Scientist: The starting design is a nanobody against a TRAM domain-containing protein from a viral metagenome, possibly just one domain of it.

Target: MKGDRIQVRAIRGKEGSIVSRLPDGKIVLFSKIDPLSANIKINDVVEGEIMYDTSKYIVLKPNTIISTTEPILLEGQLHLDADGSAFVNIEENSINEYRGAIEDGKKVRVEI

Starting nanobody: QVQLVESGGGSVQAGGSLRLSCAASGQTSSINVWGWFRQAPGKEREGVAALFYLLLNMYYADSVKGRFTVSLDNAKNTVYLQMNSLKPEDTALYYCAAAENYDDPALTPSSYAYWGQGTQVTVSA

Structure prediction before any mutation:
Amino acid sequence: MKGDRIQVRAIRGKEGSIVSRLPDGKIVLFSKIDPLSANIKINDVVEGEIMYDTSKYIVLKPNTIISTTEPILLEGQLHLDADGSAFVNIEENSINEYRGAIEDGKKVRVEI
Amino acid sequence: QVQLVESGGGSVQAGGSLRLSCAASGQTSSINVWGWFRQAPGKEREGVAALFYLLLNMYYADSVKGRFTVSLDNAKNTVYLQMNSLKPEDTALYYCAAAENYDDPALTPSSYAYWGQGTQVTVSA
């Protein structure tokens, strides 16, 4: 709703743009007239106010960049078992670069 | 209630430049989309340029891309159309338009709620 304050995580959009998505998948665009929008980076958590709300997208005015994070990119081999299960065997060199930032048991999303 | 007043029209030779202005008054804080339209004698009104302010998205008719530039001075509630490399076929009555909302497309006259009276642009060969 226009005027509501929300928190979103910045993600990569088309052609290197920085956007977000609501839980229902609706696109969040950051207003370009606010200079804080130029400081938003991938994985930042942004608190802002809804300025424009349509059936296709919203436009958010950023008020605060709550956190700044970059994605940790790991490389490995995808293994597919005959029973339909899958896992990724992460290469040691890939994980060693980030060992201090990665905890055992951390939930992650794999993109192929 | 929004009122739009165009200015800057006139006569110019082909290859010349003009800058149109459109000043808005009234409940201007609700305007999110600005448009420029034109109508030549015997033709339908056509979209020329539009600006979605919050995203600074700019839209242009193919016939004017690279020659015309839309811009906004939000502090003055004034939208501009810089017209360079003018051609005789650009001769028309140019209208400013504004909307609170649009879903698409930005160059469709029915998407705009507020209209100016128009300013004449005449480009001689």

How does it sit?

Colleague: Mostly through CDR2. Numbering sequentially along each chain, binder L54 and L55 cover a hydrophobic patch of target L29, I33, M51, Y52 and V59, and L54's backbone hydrogen-bonds to target S31 and K32. Binder Y53 and L56 also lean on target I33, while binder N32, F52 and Y102 gather around target Y52. All structures here are predicted, and every outcome comes from comparing their computed interface scores, with nothing measured.

Scientist: What does L54I do in CDR2?

Colleague: It ranks lower than the start. The leucine lies against target I33, M51, Y52 and V59, whereas isoleucine yields no reliable pose. It is just as hydrophobic but branches closer to the backbone, so shape probably matters here.

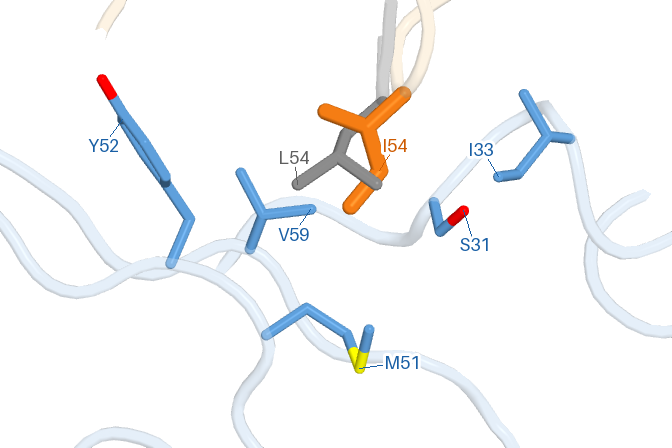
Binder L54I near target S31, I33, M51, Y52 and V59, with the old side chain gray, the new one orange and target residues blue. The close-ups each come from a single predicted structure, whose polar contacts are dashed; the text counts only contacts that most of the models share.

Scientist: And N101D, in CDR3?

Colleague: That scores below the start. The asparagine only grazes target Y52, and with aspartate the placement becomes uncertain. The added negative charge may be unwelcome, but so faint a contact explains little.

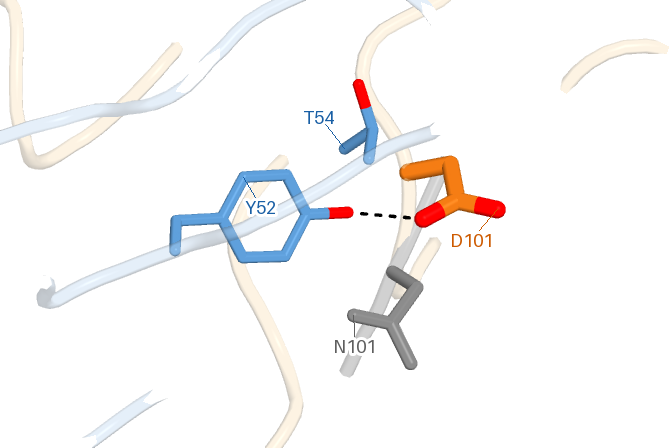
Binder N101D near target Y52 and T54.

Scientist: How about F52N+Y53F+D103A?

Colleague: It is computed to be strongly unfavorable, with no dependable pose. A polar amide replaces the ring resting on target Y52 and Y57, the tyrosine against target I33 loses its hydroxyl, and an aspartate near target T54 and S55 is trimmed away. Their effects can't be separated.

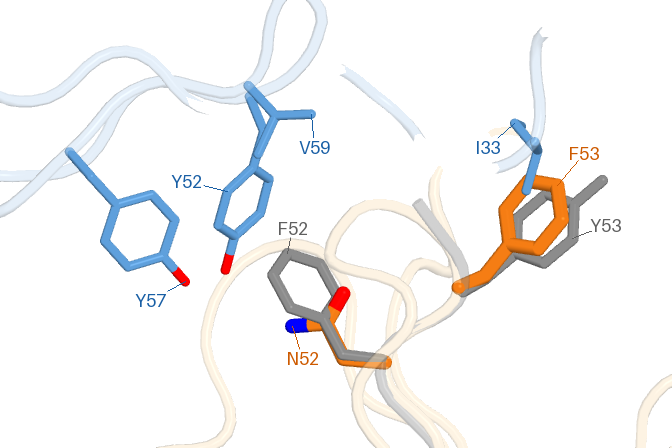
Binder F52N and Y53F, laid onto the earlier pose, with target I33, Y52, Y57 and V59.

Scientist: What comes of Y53T+L56F+Y102T?

Colleague: It ranks far lower, and the complex is unresolved. Binder Y53 and L56 both rest on target I33, so shrinking one and enlarging the other could spoil that fit. Threonine also replaces binder Y102, whose backbone bonds to target Y52.

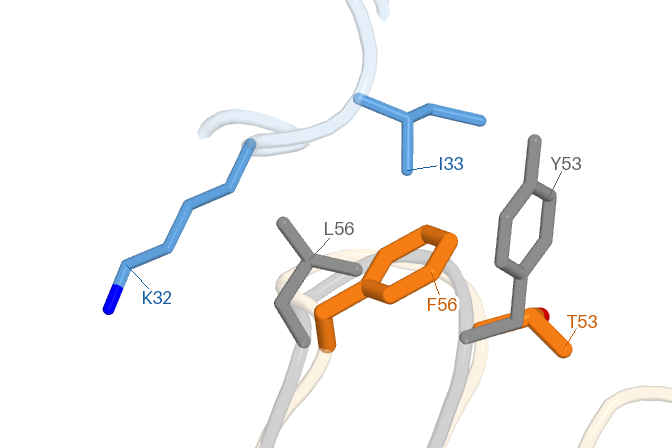
Binder L56F and Y53T, laid onto the earlier pose, with target K32 and I33.

Scientist: Next is F52L+L54G+N101V.

Colleague: That is far inferior by the score, and no pose is trustworthy. Glycine removes the side chain that covers target I33, M51, Y52 and V59. It is a plausible culprit, though the other changes, both beside target Y52, may contribute.

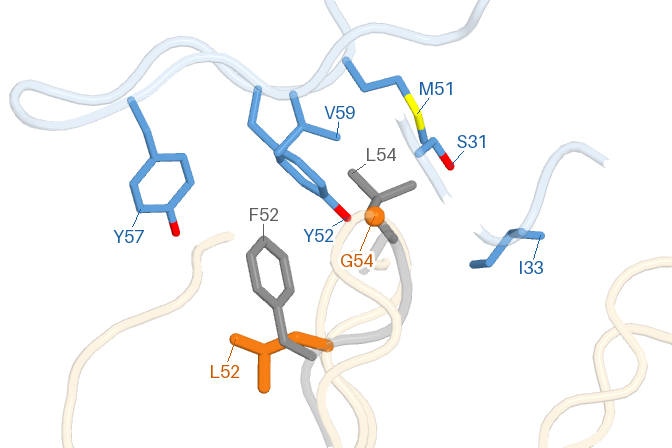
Binder L54G and F52L near target S31, I33, M51, Y52, Y57 and V59.

Scientist: And F52L+E100S+Y102S?

Colleague: It ranks higher and becomes the best design so far, with all three carried forward. Binder L52 keeps target Y52 but leaves Y57, and both serines touch the target only lightly. New hydrogen bonds run from binder N32, N101 and D103 to the backbone of target M51, D53 and S55, respectively. Smaller side chains may let the loops settle closer, though no single change can claim the gain.

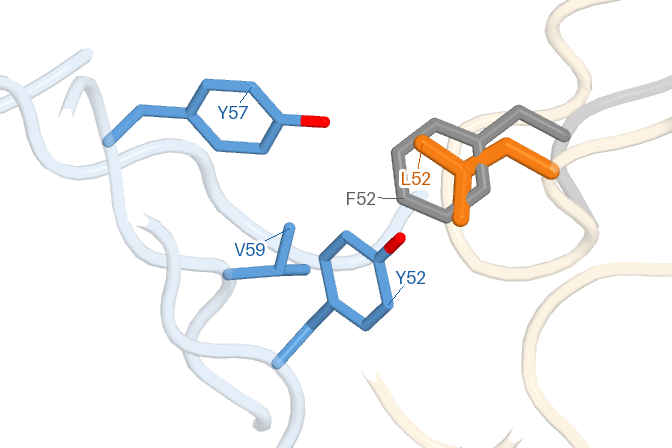
Binder F52L near target Y52, Y57 and V59.

Scientist: From there, what about V33P+L54F+L55F?

Colleague: It scores far below the best design so far, without a credible pose. Rigid rings may fit poorly where the leucines cover target L29, I33, M51 and V59. Proline could also distort CDR1, where binder V33 just brushes target Y52.

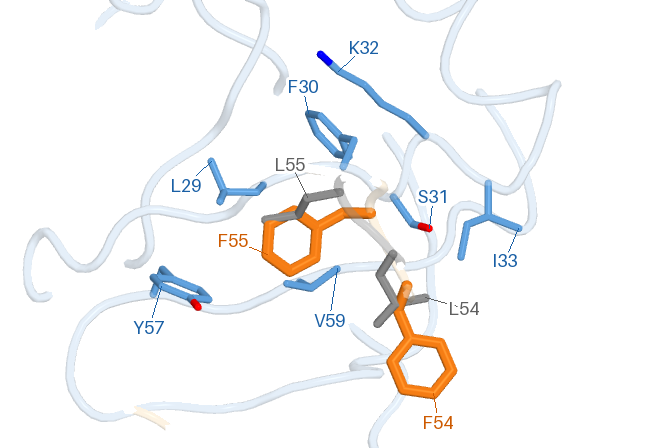
Binder L54F and L55F near target L29, F30, S31, K32, I33, Y57 and V59.

Scientist: How does T108S fare, further along CDR3?

Colleague: It is computed to be favorable and joins the best design so far. Neither threonine nor serine makes lasting contact with the target, so the contacts don't explain why removing a methyl group helps.

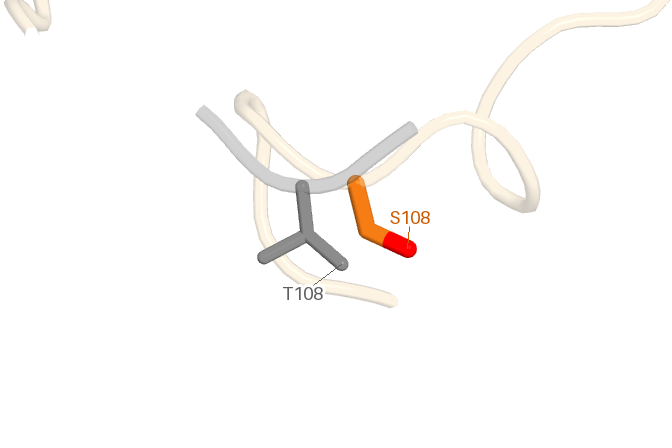
Binder T108S, with no target residue close enough to draw.

Scientist: What about N32W in CDR1?

Colleague: It ranks much lower. The asparagine bonds to the backbone of target M51, and tryptophan gives that up to lie against target Y52, Y57 and V59. Binder L52 loses target Y52, and binder N101 loses its hold on target D53. In this setting, the large ring seems to displace its neighbors.

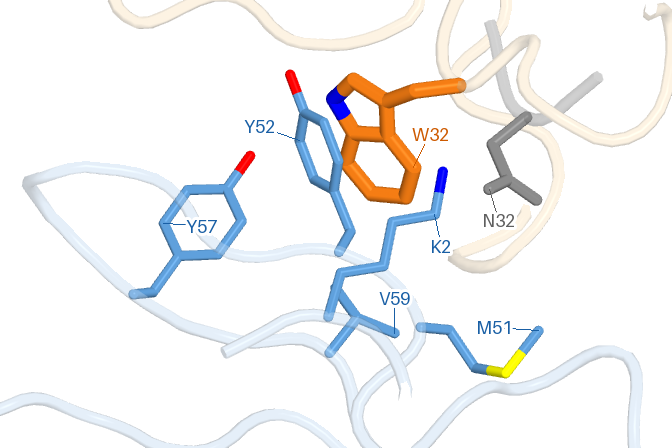
Binder N32W near target K2, M51, Y52, Y57 and V59.

Scientist: Then L54F+L55W+D103N?

Colleague: Heavily unfavorable in the calculation, with the docking left uncertain. Bulky aromatics again replace the leucines on the target's hydrophobic patch. Binder D103, by now hydrogen-bonded to the side chain and backbone of target S55, also loses its charge, which could weaken those bonds.

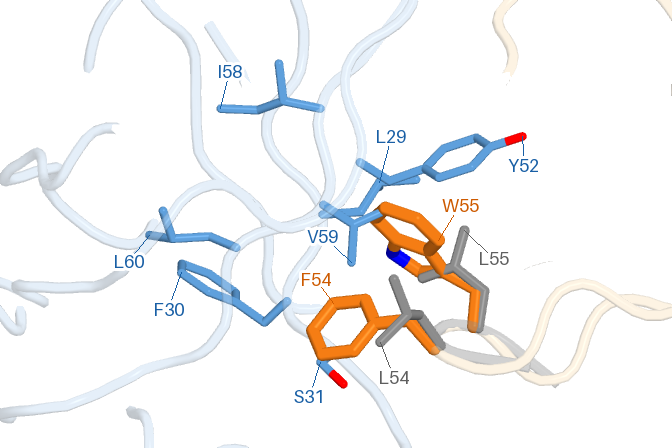
Binder L54F and L55W, laid onto the earlier pose, with target L29, F30, S31, Y52, I58, V59 and L60.

Scientist: Where does L52P+S100Y+D103N land?

Colleague: Far below the best design so far, and no clear pose emerges. Proline may bend CDR2 where the leucine meets target Y52, and tyrosine adds bulk near target K2, M51 and Y52. The aspartate facing target S55 is neutralized too, so the cause is ambiguous.

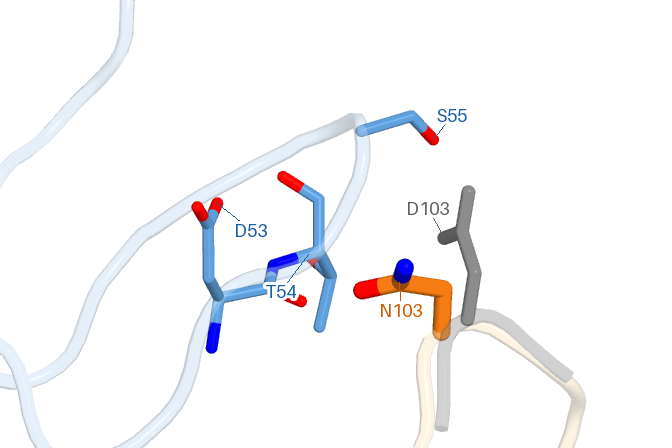
Binder D103N, laid onto the earlier pose, with target D53, T54 and S55.

Scientist: And L54S+S100E+S102L?

Colleague: It scores much lower. Binder S54 keeps the backbone bonds to target S31 and K32 and touches Y52, but no longer covers I33, M51 or V59. Binder E100 gains a salt bridge to target K2, and the backbone bond at binder 102 moves from target Y52 to Y57. Binder N32 loses its bond to target M51, while binder L52 and N101 leave target Y52. The salt bridge apparently can't repay those losses.

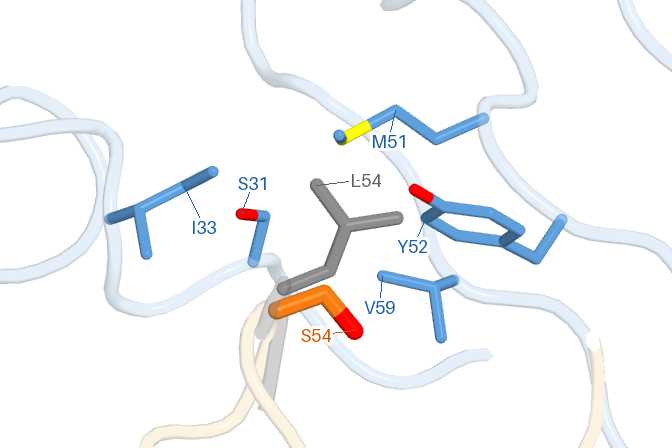
Binder L54S near target S31, I33, M51, Y52 and V59.

Scientist: What happens with L55A+N101Q+D103N?

Colleague: The design is greatly inferior by the score and has no reliable placement. Alanine is probably too short to cover target L29 and V59 as leucine does. Glutamine lengthens the residue bonding to target D53's backbone, and asparagine alters the partner of target S55. Any of these could matter.

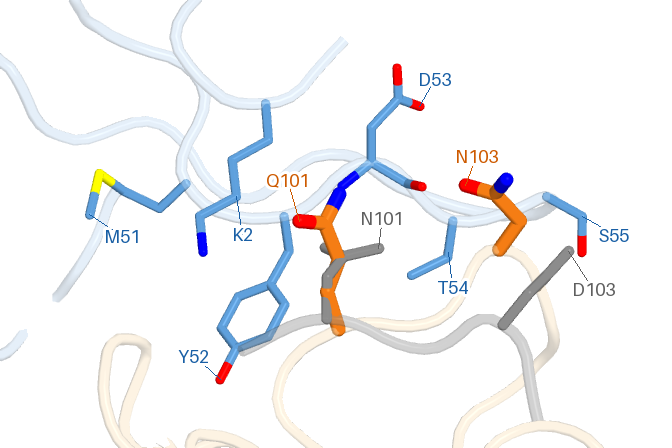
Binder N101Q and D103N near target K2, M51, Y52, D53, T54 and S55.

Scientist: How about S30L+L54Y+L55R?

Colleague: It ranks far lower, and the pose is in doubt. A bulky phenol and a charged arginine replace the leucines on the hydrophobic patch, where burying polar groups is likely costly. Binder S30 only skims target K2, so its part is unclear.

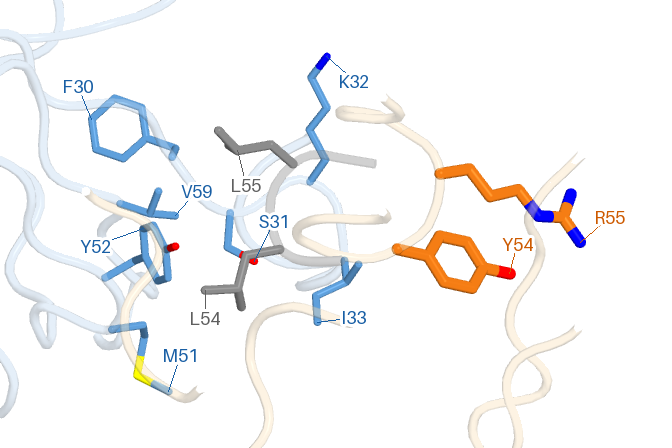
Binder L54Y and L55R, laid onto the earlier pose, with target F30, S31, K32, I33, M51, Y52 and V59.

Scientist: And L52V+S100N+D103S?

Colleague: That is computed to be very unfavorable, with no settled pose. Valine may fall short of target Y52, and serine may not reach target S55 as aspartate does. Asparagine also enlarges binder 100 near target K2, so the blame can't be assigned.

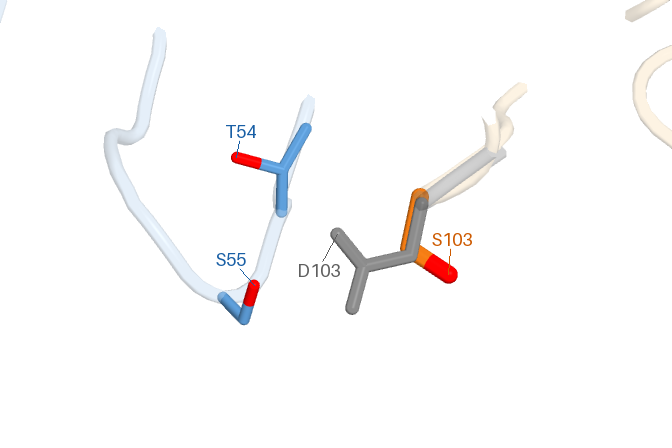
Binder D103S, laid onto the earlier pose, with target T54 and S55.

Scientist: What does N32W+V33L+N57M give?

Colleague: It scores above the best design so far and takes its place, with all three changes kept. Binder W32 trades the hydrogen bond to target M51 for packing against target I33, M51 and Y52. Binder L54 regains target Y52 but loses its bond to S31, and binder S100's backbone now bonds to target K2. Binder L33, like the valine, hardly meets target Y52, and position 57 has no stable contact either way. Since N32W alone ranks much lower, one or both companions presumably help the ring sit differently.

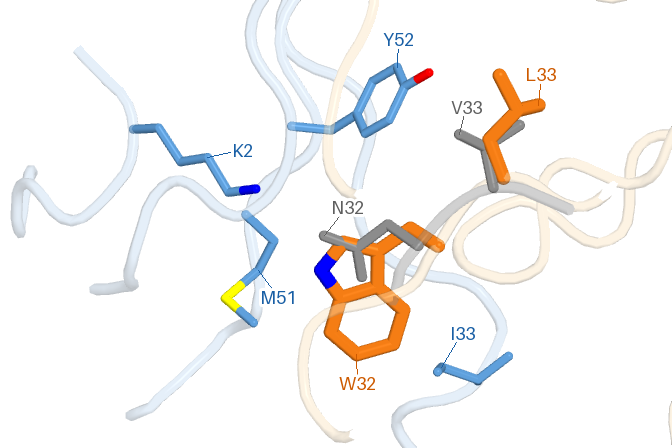
Binder N32W and V33L near target K2, I33, M51 and Y52.

Scientist: On that design, what about Y53L+S100H+S102T?

Colleague: It falls far lower in rank, lacking a convincing pose. Leucine replaces the ring on target I33, and larger residues replace the serines whose backbones bond to target K2 and Y52. Such bonds need no particular side chain, but added bulk might keep the loop from approaching.

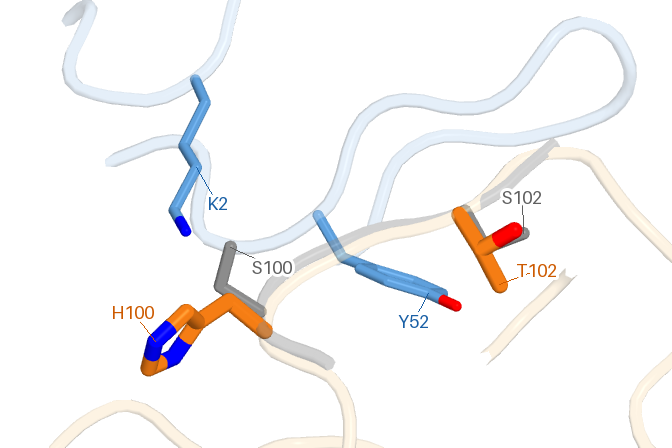
Binder S102T and S100H near target K2 and Y52.

Scientist: And D103Y alone?

Colleague: It is much inferior by the score. Tyrosine still lies against target T54 and S55, and adds packing and a hydrogen bond with target D53. However, the aspartate's bonds to target S55 disappear, as does binder S102's backbone bond to target Y52. This suggests that a compact hydrogen-bond acceptor suits the target's loop better than a large ring.

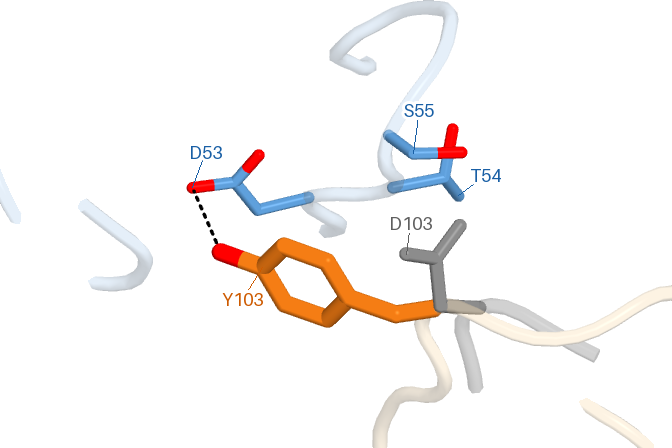
Binder D103Y near target D53, T54 and S55.

Scientist: What about L33F+L52I+N101K?

Colleague: It scores far below the best design so far. Binder K101 has no lasting contact, whereas asparagine rests on target K2 and Y52 and bonds to D53's backbone. Repulsion from target K2 is one possibility. Binder F33 and I52 leave target Y52 and merely graze Y57. Binder L54 recovers its bond to target S31, but binder W32, S100 and D103 lose target I33, K2 and T54, respectively.

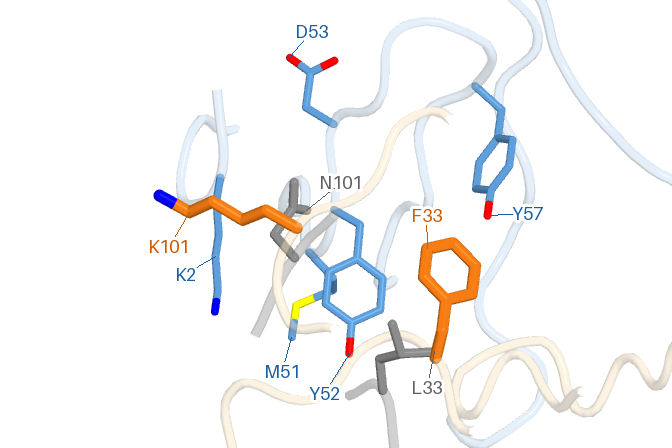
Binder N101K and L33F near target K2, M51, Y52, D53 and Y57.

Scientist: Which design comes out best overall?

Colleague: The one from round 16, carrying N32W+V33L+F52L+N57M+E100S+Y102S+T108S. It ranks far higher than the start, and its interface is predicted with confidence.

Final nanobody: QVQLVESGGGSVQAGGSLRLSCAASGQTSSIWLWGWFRQAPGKEREGVAALLYLLLMMYYADSVKGRFTVSLDNAKNTVYLQMNSLKPEDTALYYCAAASNSDDPALSPSSYAYWGQGTQVTVSA

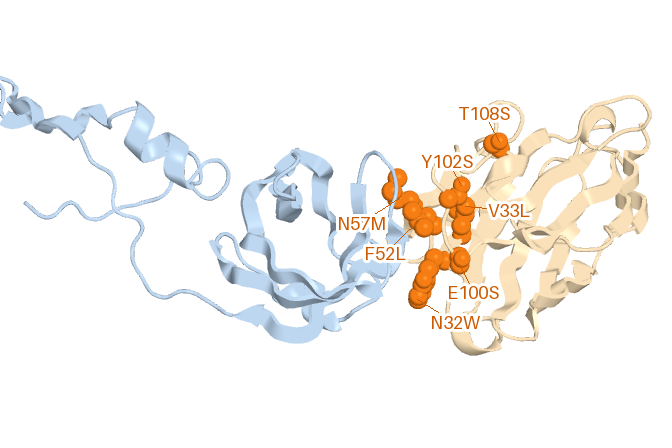
The whole final complex, target pale blue and binder pale orange, with side chains that differ from the start as orange spheres.

Scientist: So what does this target want from a binder?

Colleague: The predictions favor hydrophobic cover over target L29, I33, M51, Y52 and V59. That means leucines at binder 54 and 55, with the backbone of 54 bonded to target K32, flanked by binder L52 on target Y52 and binder Y53 and L56 on target I33. Tryptophan at binder 32 extends the cover, but is favored only in the company of V33L+N57M.

Along the polar edge, they favor compact CDR3 residues: serines at binder 100 and 102 bonding through their backbones to target K2 and Y52, asparagine at 101 for target D53's backbone, and aspartate at 103 for target S55. Serine at binder 108 is favored without any evident contact.

The clearest things to avoid are isoleucine at binder 54, aspartate at 101 and tyrosine at 103, each computed to be unfavorable alone. Aromatic, tiny or polar replacements for the central leucines, and prolines in these loops, also rank poorly, though only in combinations that leave their individual effects uncertain.